Target, the Bacteriocin-protection, YdeI or OmpD-Associated protein from Paenibacillus (possibly one domain of it): MDYDSFKIDSVIEQRLQEERQVYENFLAFPVLYKRVRIDTIQSNKNQLEVFKSRLDKFIINTKENKMYGQWHDHGRLLDYQ
Starting antibody Fv, the first template, with heavy chain (HC) and light chain (LC) each numbered sequentially: VH: EVQLVESGGGLVQPGGSLRLSCAASGFILDLWSIHWVRQAPGKGLEWVGWIRPLEDKTDYADSVKGRFTISADTSKNTAYLQMNSLRAEDTAVYYCARRHGTGLYWGQGTLVTVSS VL: DIQMTQSPSSLSASVGDRVTITCRASQDISKFFAWYQQKPGKAPKLLIYSATTLESGVPSRFSGSGSGTDFTLTISSLQPEDFATYYCQQADSLPLTFGQGTKVEIK

Here is the predicted structure of the unmutated complex.
Amino acid sequence: MDYDSFKIDSVIEQRLQEERQVYENFLAFPVLYKRVRIDTIQSNKNQLEVFKSRLDKFIINTKENKMYGQWHDHGRLLDYQ
Amino acid sequence: EVQLVESGGGLVQPGGSLRLSCAASGFILDLWSIHWVRQAPGKGLEWVGWIRPLEDKTDYADSVKGRFTISADTSKNTAYLQMNSLRAEDTAVYYCARRHGTGLYWGQGTLVTVSS
Amino acid sequence: DIQMTQSPSSLSASVGDRVTITCRASQDISKFFAWYQQKPGKAPKLLIYSATTLESGVPSRFSGSGSGTDFTLTISSLQPEDFATYYCQQADSLPLTFGQGTKVEIK
Repeated sequence: MDYDSFKIDSVIEQRLQEERQVYENFLAFPVLYKRVRIDTIQSNKNQLEVFKSRLDKFIINTKENKMYGQWHDHGRLLDYQ
Repeated sequence: EVQLVESGGGLVQPGGSLRLSCAASGFILDLWSIHWVRQAPGKGLEWVGWIRPLEDKTDYADSVKGRFTISADTSKNTAYLQMNSLRAEDTAVYYCARRHGTGLYWGQGTLVTVSS
Repeated sequence: DIQMTQSPSSLSASVGDRVTITCRASQDISKFFAWYQQKPGKAPKLLIYSATTLESGVPSRFSGSGSGTDFTLTISSLQPEDFATYYCQQADSLPLTFGQGTKVEIK
């Protein structure tokens, strides 16, 4: 089955859109990076403290136009931008 | 279902104080930005301020800065608007609202009348 | 602060008419924009967010278009329940700002 329909949790989506600088930086990030980070946040939505901590880190780093964590595949970014 | 219910409006004299409550249901208030918007009788909509509880962050319109304070109580899933040094021009229906995309979901509003 | 200018301030229309309301932002706000309907004594009701996305439960006769500085709300065939005041709003920066409103009246 096709996994191409990636859906962003509504809380994450709202936080990304609350500040233009955050949203513009987010849109410019590599697709794989965004999927990896968002998956690690929204997979823990039922653990509120973990969800809040990961979301806060993602928003802060995104505002600063900084990526973090391991997100590359073995293709060494050849499949992205 | 997302719901916001304002309460605490009423008649108050100039220079007085009043606290409005915004009880949220259907969502965890801490995870969202909560806005206060007011509408004077027969007038348009004016943003008052907001809170982002996750970051413990607030901001206010210049017309109310220093007089109004927004807070949230996570245990009650409720936001508050503390209004001090009230003036006649603060007379309005006060709405609390939650972001939805680029727009807002609104409560029903509560009337604040500032008059001697 | 970003100024939002609606046009017209009021209009008269008949049931079945196509109605167009415009809103201009004083600077580029991308799609950080929404439309509301407000009836007397009621709270504003979200119609359209992100400039073009129809809110759940809003009739398909409502549509929004635009990006940047110029935005349009269209009602393709006006119904009796659509007589109300309509507001635009930008969400690009704080303070959130609203247009002055457009009153749609029965002709």

The contacts and verdicts below are a structure prediction model's reading of each interface; none was measured in a laboratory.

## Mutant 1: HC p.Arg99Lys / LC p.Asp28Ser

This mutant carried one substitution in CDR-H3 and one in CDR-L1. In the template, HC Arg99 lay against target Gln14, while LC Asp28 held target Arg20 through a salt bridge and a hydrogen bond from its own backbone. The mutant was a far poorer predicted binder, and the template stayed. The model could not place it with confidence, so there were no new contacts to read. Lys99 kept its positive charge, but Ser28 had none to offer Arg20, which may have contributed to the loss.

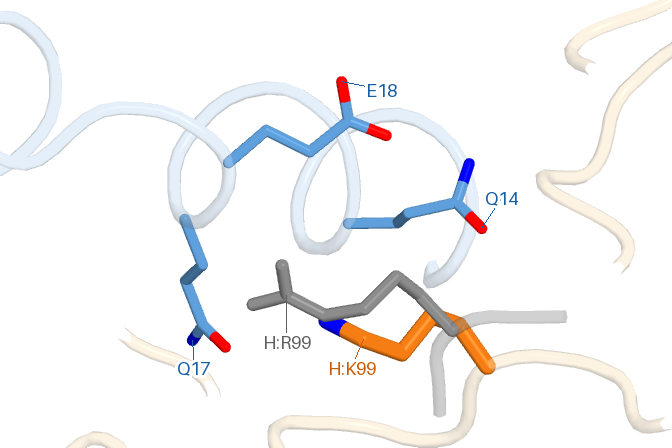
HC p.Arg99Lys, with the old side chain in gray, the new one in orange and target residues Gln14, Gln17 and Glu18 in blue. In every panel, a dashed line is a polar contact in that particular model; a bond that most other predictions lack is treated as absent in the text.

## Mutant 2: HC p.Leu54Val / LC p.Phe32Tyr

HC Leu54, in CDR-H2, rested against target Lys52. LC Phe32, in CDR-L1, touched target Gln17 and Tyr23. With both replaced, predicted affinity was lower, and the template was kept. Again the model settled on no trustworthy arrangement. Valine is smaller than leucine and may have covered Lys52 less well, though the pair of substitutions cannot be separated.

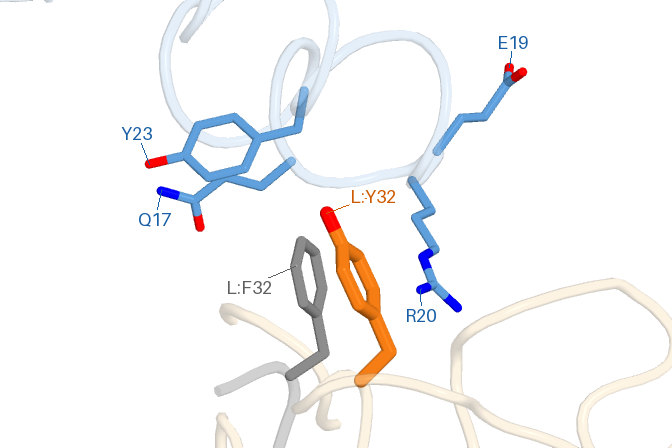
LC p.Phe32Tyr, with target residues Gln17, Glu19, Arg20 and Tyr23.

## Mutant 3: HC p.Glu55Lys / LC p.Asp28Asn / LC p.Ile29Tyr

HC Glu55, in CDR-H2, formed a salt bridge with target Arg15, although target Asp56, also negative, was close by. In CDR-L1, LC Asp28 paired with target Arg20, and neighboring Ile29 made only marginal contact with that arginine. The result was a predicted loss, so the template did not change. No reliable pose emerged. The likeliest problem was charge: Lys55 would repel Arg15, and Asn28 could no longer form a salt bridge with Arg20.

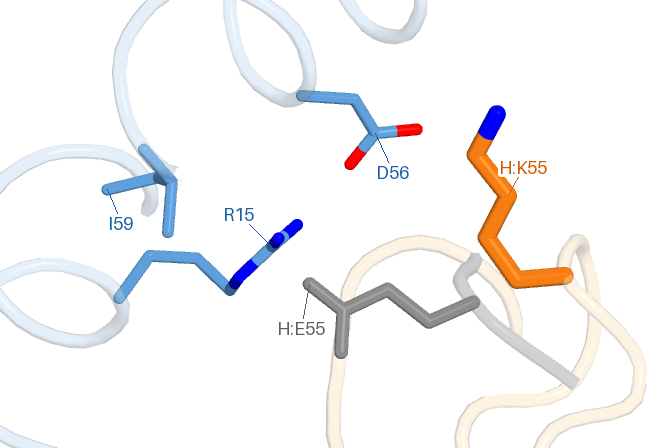
HC p.Glu55Lys, with target residues Arg15, Asp56 and Ile59.

## Mutant 4: LC p.Lys31Arg

LC Lys31, in CDR-L1, had no lasting contact with the target. Replacing it with arginine left predicted affinity essentially unchanged, and the template was retained. Arg31 found no lasting partner either. One positive side chain had replaced another where neither engaged the target, which probably explains the flat result.

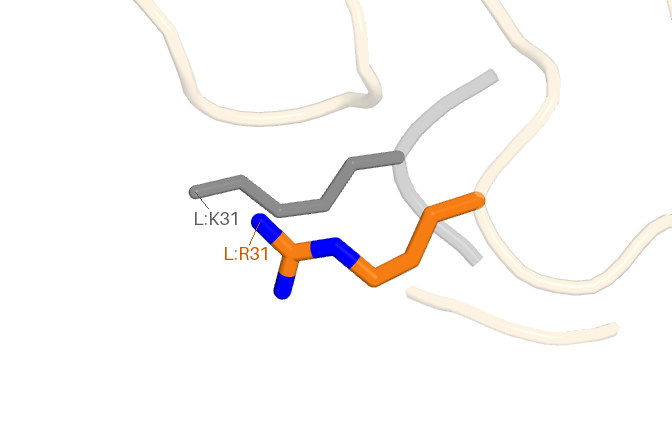
LC p.Lys31Arg, with no target residue close enough to be drawn.

## Mutant 5: HC p.Leu54Phe

This substitution returned to CDR-H2, where HC Leu54 lay against target Lys52. Phenylalanine made a better predicted binder, and the mutant became the new template. Phe54 still covered Lys52 and now reached target Leu55 as well. Because this was the only substitution, the predicted gain belongs to it; the larger nonpolar ring probably helped by adding contact with Leu55.

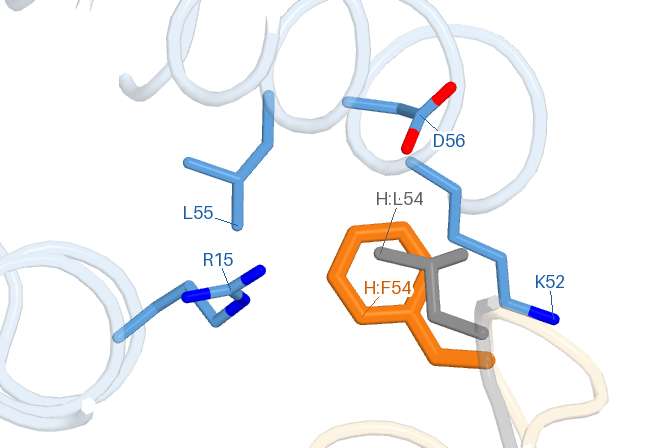
HC p.Leu54Phe, with target residues Arg15, Lys52, Leu55 and Asp56.

## Mutant 6: LC p.Phe32Lys

In the new template, LC Phe32 sat against target Arg20 and Tyr23. Lysine put a flexible, charged chain in place of the ring. The modelled interface deteriorated, and the template stood. The binder adopted a different pose, in which the Lys32 side chain hydrogen-bonded to the backbone of target Met1. A positive charge was probably unwelcome beside Arg20, and the aromatic contact with Tyr23 was gone.

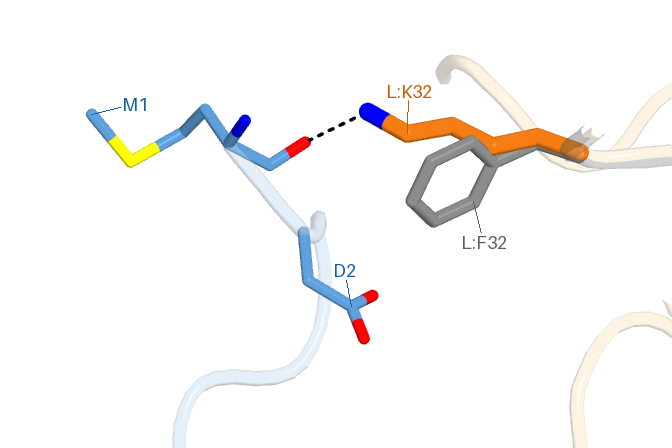
LC p.Phe32Lys, with the old binder laid onto the new pose and target residues Met1 and Asp2.

## Mutant 7: HC p.Gly101Leu / LC p.Phe32Trp

HC Gly101, in CDR-H3, had no side chain to offer, but its backbone hydrogen-bonded to target Gln14. LC Phe32 again lay against target Arg20 and Tyr23. Together the substitutions brought a predicted gain, and both were carried forward in a new template. Leu101 kept the backbone bond and added contact with target Glu13. Trp32 kept both of its neighbors, while its side chain hydrogen-bonded to the backbone of target Gln17. The larger side chains probably filled more of the interface, but their shares of the gain are unknown.

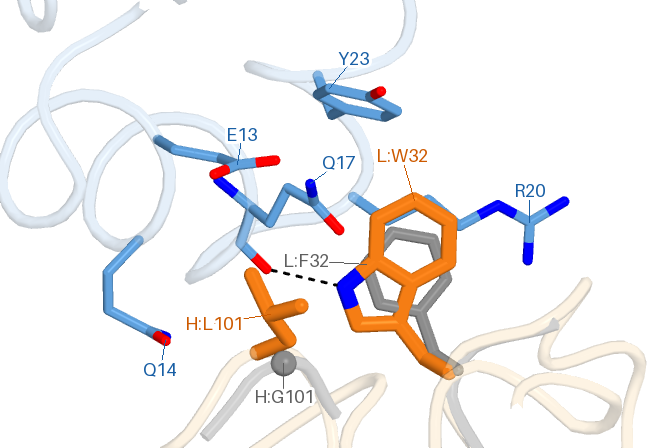
LC p.Phe32Trp and HC p.Gly101Leu, with target residues Glu13, Gln14, Gln17, Arg20 and Tyr23.

## Mutant 8: HC p.Arg99Lys / LC p.Ile29Phe / LC p.Asp92Tyr

HC Arg99 touched target Gln14, LC Ile29 grazed target Arg20, and LC Asp92, in CDR-L3, formed a salt bridge with that same arginine. Predicted affinity held steady, and the template remained in place. Lys99 still touched Gln14, whereas Phe29 had no lasting contact. Tyr92 lay against Arg20 and bonded to it through its backbone. Elsewhere, LC Asp28 lost its contacts with Arg20, while HC Arg52 gained a salt bridge with target Glu19 and LC Lys31 a hydrogen bond to target Gln17. These gains and losses may have roughly balanced.

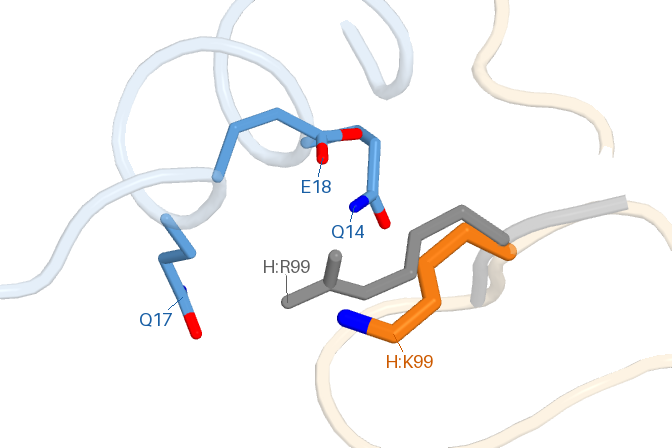
HC p.Arg99Lys, with target residues Gln14, Gln17 and Glu18.

## Mutant 9: LC p.Leu96Phe

LC Leu96, in CDR-L3, made no lasting contact with the target. Phenylalanine there produced no real predicted change, so the template was not replaced. Phe96 made no lasting contact either. Extra size probably counts for little where the side chain does not meet the target.

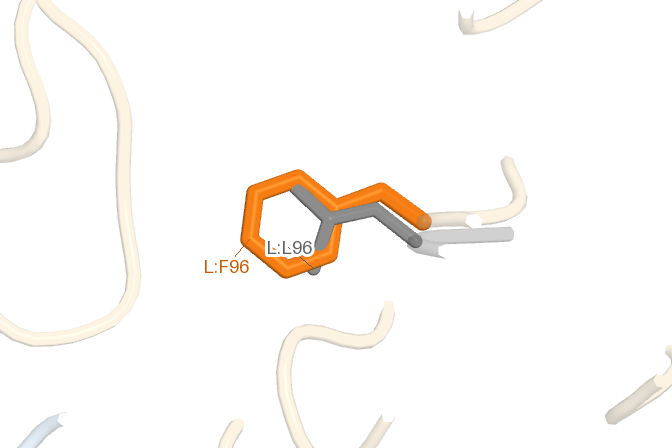
LC p.Leu96Phe, with no target residue close enough to be drawn.

## Mutant 10: LC p.Trp32Tyr / LC p.Asp92Glu

LC Trp32 touched target Arg20 and Tyr23 and hydrogen-bonded to the backbone of target Gln17. LC Asp92 formed a salt bridge with Arg20. This mutant was a poorer predicted binder, and the template was kept. Tyr32 held on to Arg20 alone, and Glu92 only skimmed it, without the salt bridge. Tyrosine's smaller ring may have covered less of the target, but the loss belongs to the pair.

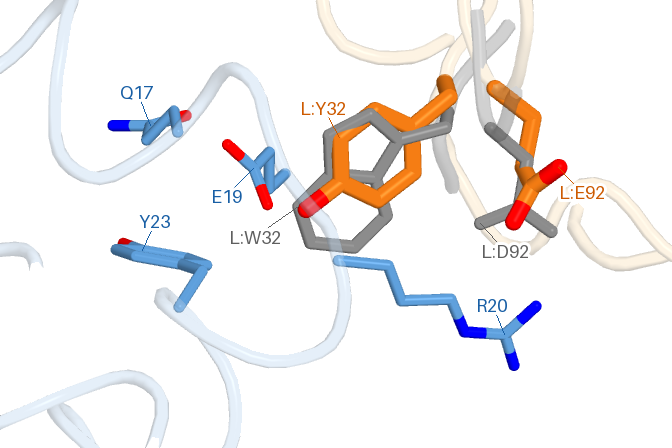
LC p.Trp32Tyr and LC p.Asp92Glu, with target residues Gln17, Glu19, Arg20 and Tyr23.

## Mutant 11: HC p.Arg52Tyr / HC p.Arg99Gln

HC Arg52, in CDR-H2, formed a salt bridge with target Glu18 while lying against target Arg15, a like charge. HC Arg99 touched target Gln14. The predicted loss was large, and the template survived. Tyr52 did contact Arg15 and Glu18, with a hydrogen bond to the latter, and Gln99 stayed against Gln14. However, HC Ser33 lost its own hydrogen bond to Glu18. Neutral tyrosine could not replace arginine's salt bridge, a plausible part of the loss.

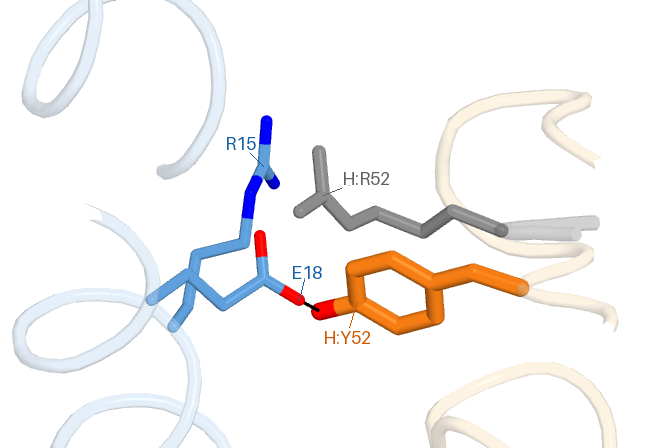
HC p.Arg52Tyr, with target residues Arg15 and Glu18.

## Mutant 12: HC p.Phe54Ile / LC p.Ser50Trp

HC Phe54 covered target Lys52 and Leu55. LC Ser50, in CDR-L2, came only marginally near target Gln17. The modelled interface was worse with both substitutions, and the template stayed. Ile54 kept Lys52 but lost Leu55. Trp50 gained contacts with Gln17 and Tyr23, including a hydrogen bond to Gln17, while HC Arg99 let go of target Gln14. Isoleucine's smaller side chain may explain the lost contact with Leu55; the new tryptophan contacts did not rescue the prediction.

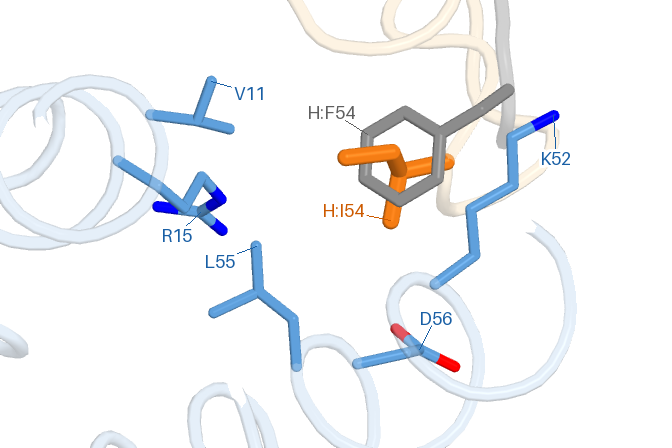
HC p.Phe54Ile, with target residues Val11, Arg15, Lys52, Leu55 and Asp56.

## Mutant 13: HC p.Leu101Met / LC p.Ser30Arg / LC p.Asp92Glu

HC Leu101 touched target Glu13 and bonded to Gln14 through its backbone. LC Ser30, in CDR-L1, lay against target Arg20, with which LC Asp92 formed a salt bridge. Predicted affinity was much lower, and the template did not move. Met101 preserved both contacts, and Glu92 kept the salt bridge. Arg30 found a salt bridge with target Glu24 but also crowded Arg20, while LC Asp28 and Trp32 lost their contacts with Arg20. Repulsion between the two arginines is a likely contributor.

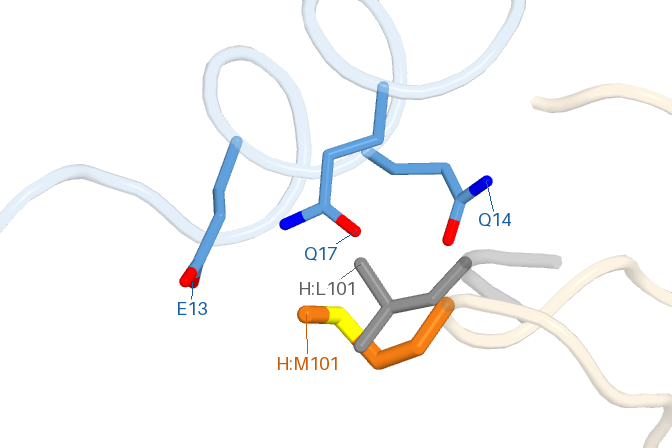
HC p.Leu101Met, with target residues Glu13, Gln14 and Gln17.

## Mutant 14: HC p.Arg99Tyr / LC p.Trp32Phe

HC Arg99 lay against target Gln14. LC Trp32 touched target Arg20 and Tyr23 and bonded to the backbone of Gln17. The pair gave a far poorer predicted binder, leaving the template as it was. Tyr99 contacted Gln14 and Glu18, and HC Leu101 gained Gln17, but Phe32 kept only Arg20. Phenylalanine has no polar side-chain group with which to replace tryptophan's hydrogen bond, which may be part of the cause.

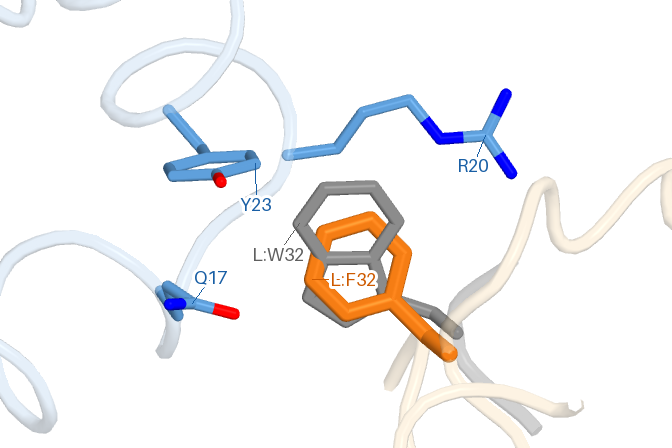
LC p.Trp32Phe, with target residues Gln17, Arg20 and Tyr23.

## Mutant 15: HC p.Asp30Glu / HC p.Ile34Met / HC p.Phe54Met

HC Asp30, in CDR-H1, formed a salt bridge with target Lys52. HC Ile34, also in CDR-H1, had no lasting target contact, and HC Phe54 covered Lys52 and Leu55. Predicted affinity was higher, and all three substitutions entered the new template. Glu30 kept the salt bridge and lay against Lys52 more fully, despite the nearby like charge of target Glu49. Met54 held both of phenylalanine's contacts, Met34 still had none, and LC Lys31 gained a hydrogen bond to Gln17. Glutamate's extra length may have helped it cover Lys52, but the gain cannot be divided among the three.

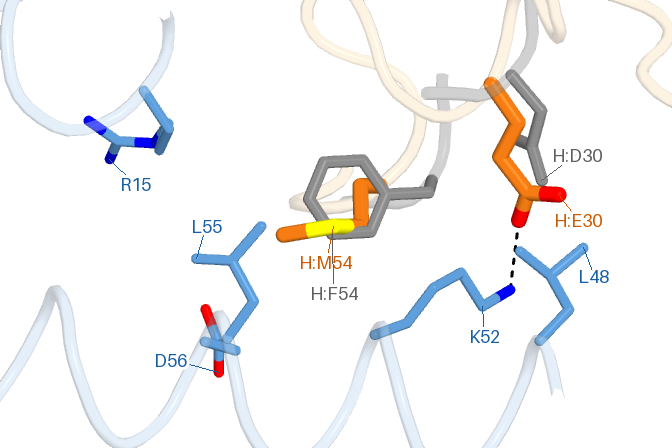
HC p.Phe54Met and HC p.Asp30Glu, with target residues Arg15, Leu48, Lys52, Leu55 and Asp56.

## Mutant 16: HC p.Glu55His / HC p.Arg99Phe / LC p.Ile29Met

HC Glu55 formed a salt bridge with target Arg15, HC Arg99 touched target Gln14, and LC Ile29 brushed target Arg20. The mutant showed a large predicted loss, and the template was retained. His55 turned to target Asp56, with a hydrogen bond, and Phe99 still touched Gln14. Met29 bonded to Arg20 through its backbone, but LC Asp28 lost its salt bridge there and LC Trp32 its bond to Gln17. Losing glutamate's negative charge opposite Arg15 probably hurt.

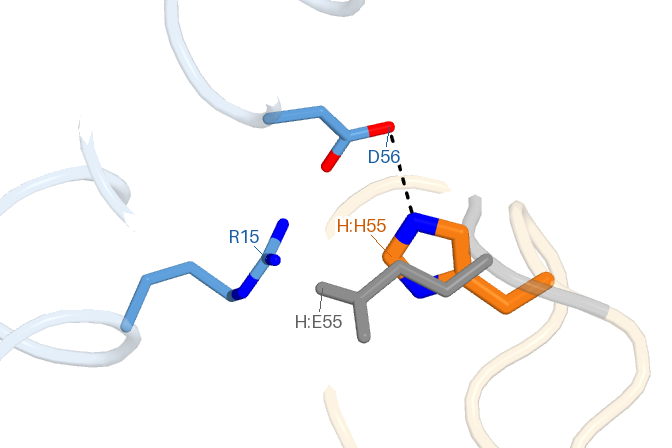
HC p.Glu55His, with target residues Arg15 and Asp56.

## The final design and what this target wants

The best design was the template from mutant 15, a far better predicted binder than the starting Fv. It combined HC p.Asp30Glu / p.Ile34Met / p.Leu54Met / p.Gly101Leu with LC p.Phe32Trp: VH: EVQLVESGGGLVQPGGSLRLSCAASGFILELWSMHWVRQAPGKGLEWVGWIRPMEDKTDYADSVKGRFTISADTSKNTAYLQMNSLRAEDTAVYYCARRHLTGLYWGQGTLVTVSS VL: DIQMTQSPSSLSASVGDRVTITCRASQDISKWFAWYQQKPGKAPKLLIYSATTLESGVPSRFSGSGSGTDFTLTISSLQPEDFATYYCQQADSLPLTFGQGTKVEIK

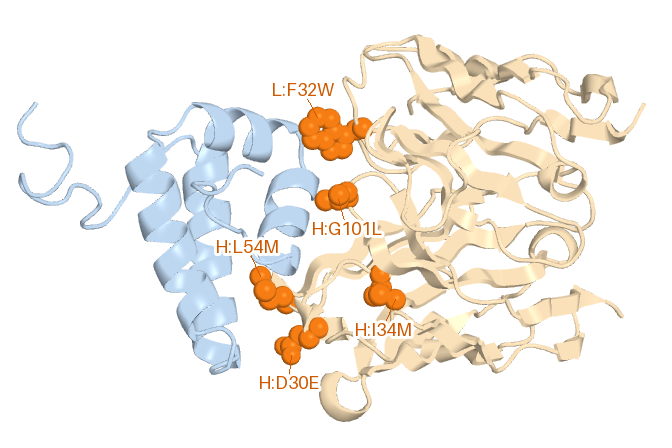
The whole final complex, with the target in pale blue, the binder in pale orange and the side chains that differ from the start as orange spheres.

The predictions favored a binder that matched the target's charges and covered the nonpolar surface between them. Target Arg15 and Arg20 called for negative partners: HC Glu55 for the first, LC Asp28 and Asp92 for the second. Replacing Glu55 or Asp28 always accompanied a predicted loss, though never in isolation. Asp92 was less clear-cut, since tyrosine there was part of a neutral mutant. Target Glu18 suited the positive charge of HC Arg52, and Lys52 suited an acid at HC position 30.

HC position 54 favored a side chain able to span Lys52 and Leu55. Phenylalanine improved on leucine by itself, and methionine served within a winning trio; valine and isoleucine appeared only in losing pairs. LC position 32 favored tryptophan, which combined broad contact with a hydrogen bond to the backbone of Gln17. Lysine failed there alone, while tyrosine and phenylalanine fell short of tryptophan in paired mutants. At HC position 101, leucine arrived with a gain, and its backbone bond to Gln14 was worth preserving.

HC Arg99 is best left alone for now: its replacements kept touching Gln14 wherever a pose could be read, yet none came with a gain. HC Leu31, Trp32 and Ser33 also contacted the target but were never varied, so their importance is untested. Above all, the predictions advise against placing new positive charge beside Arg15 or Arg20, and against counting contacts as proof of improvement: several mutants gained them and still fared worse.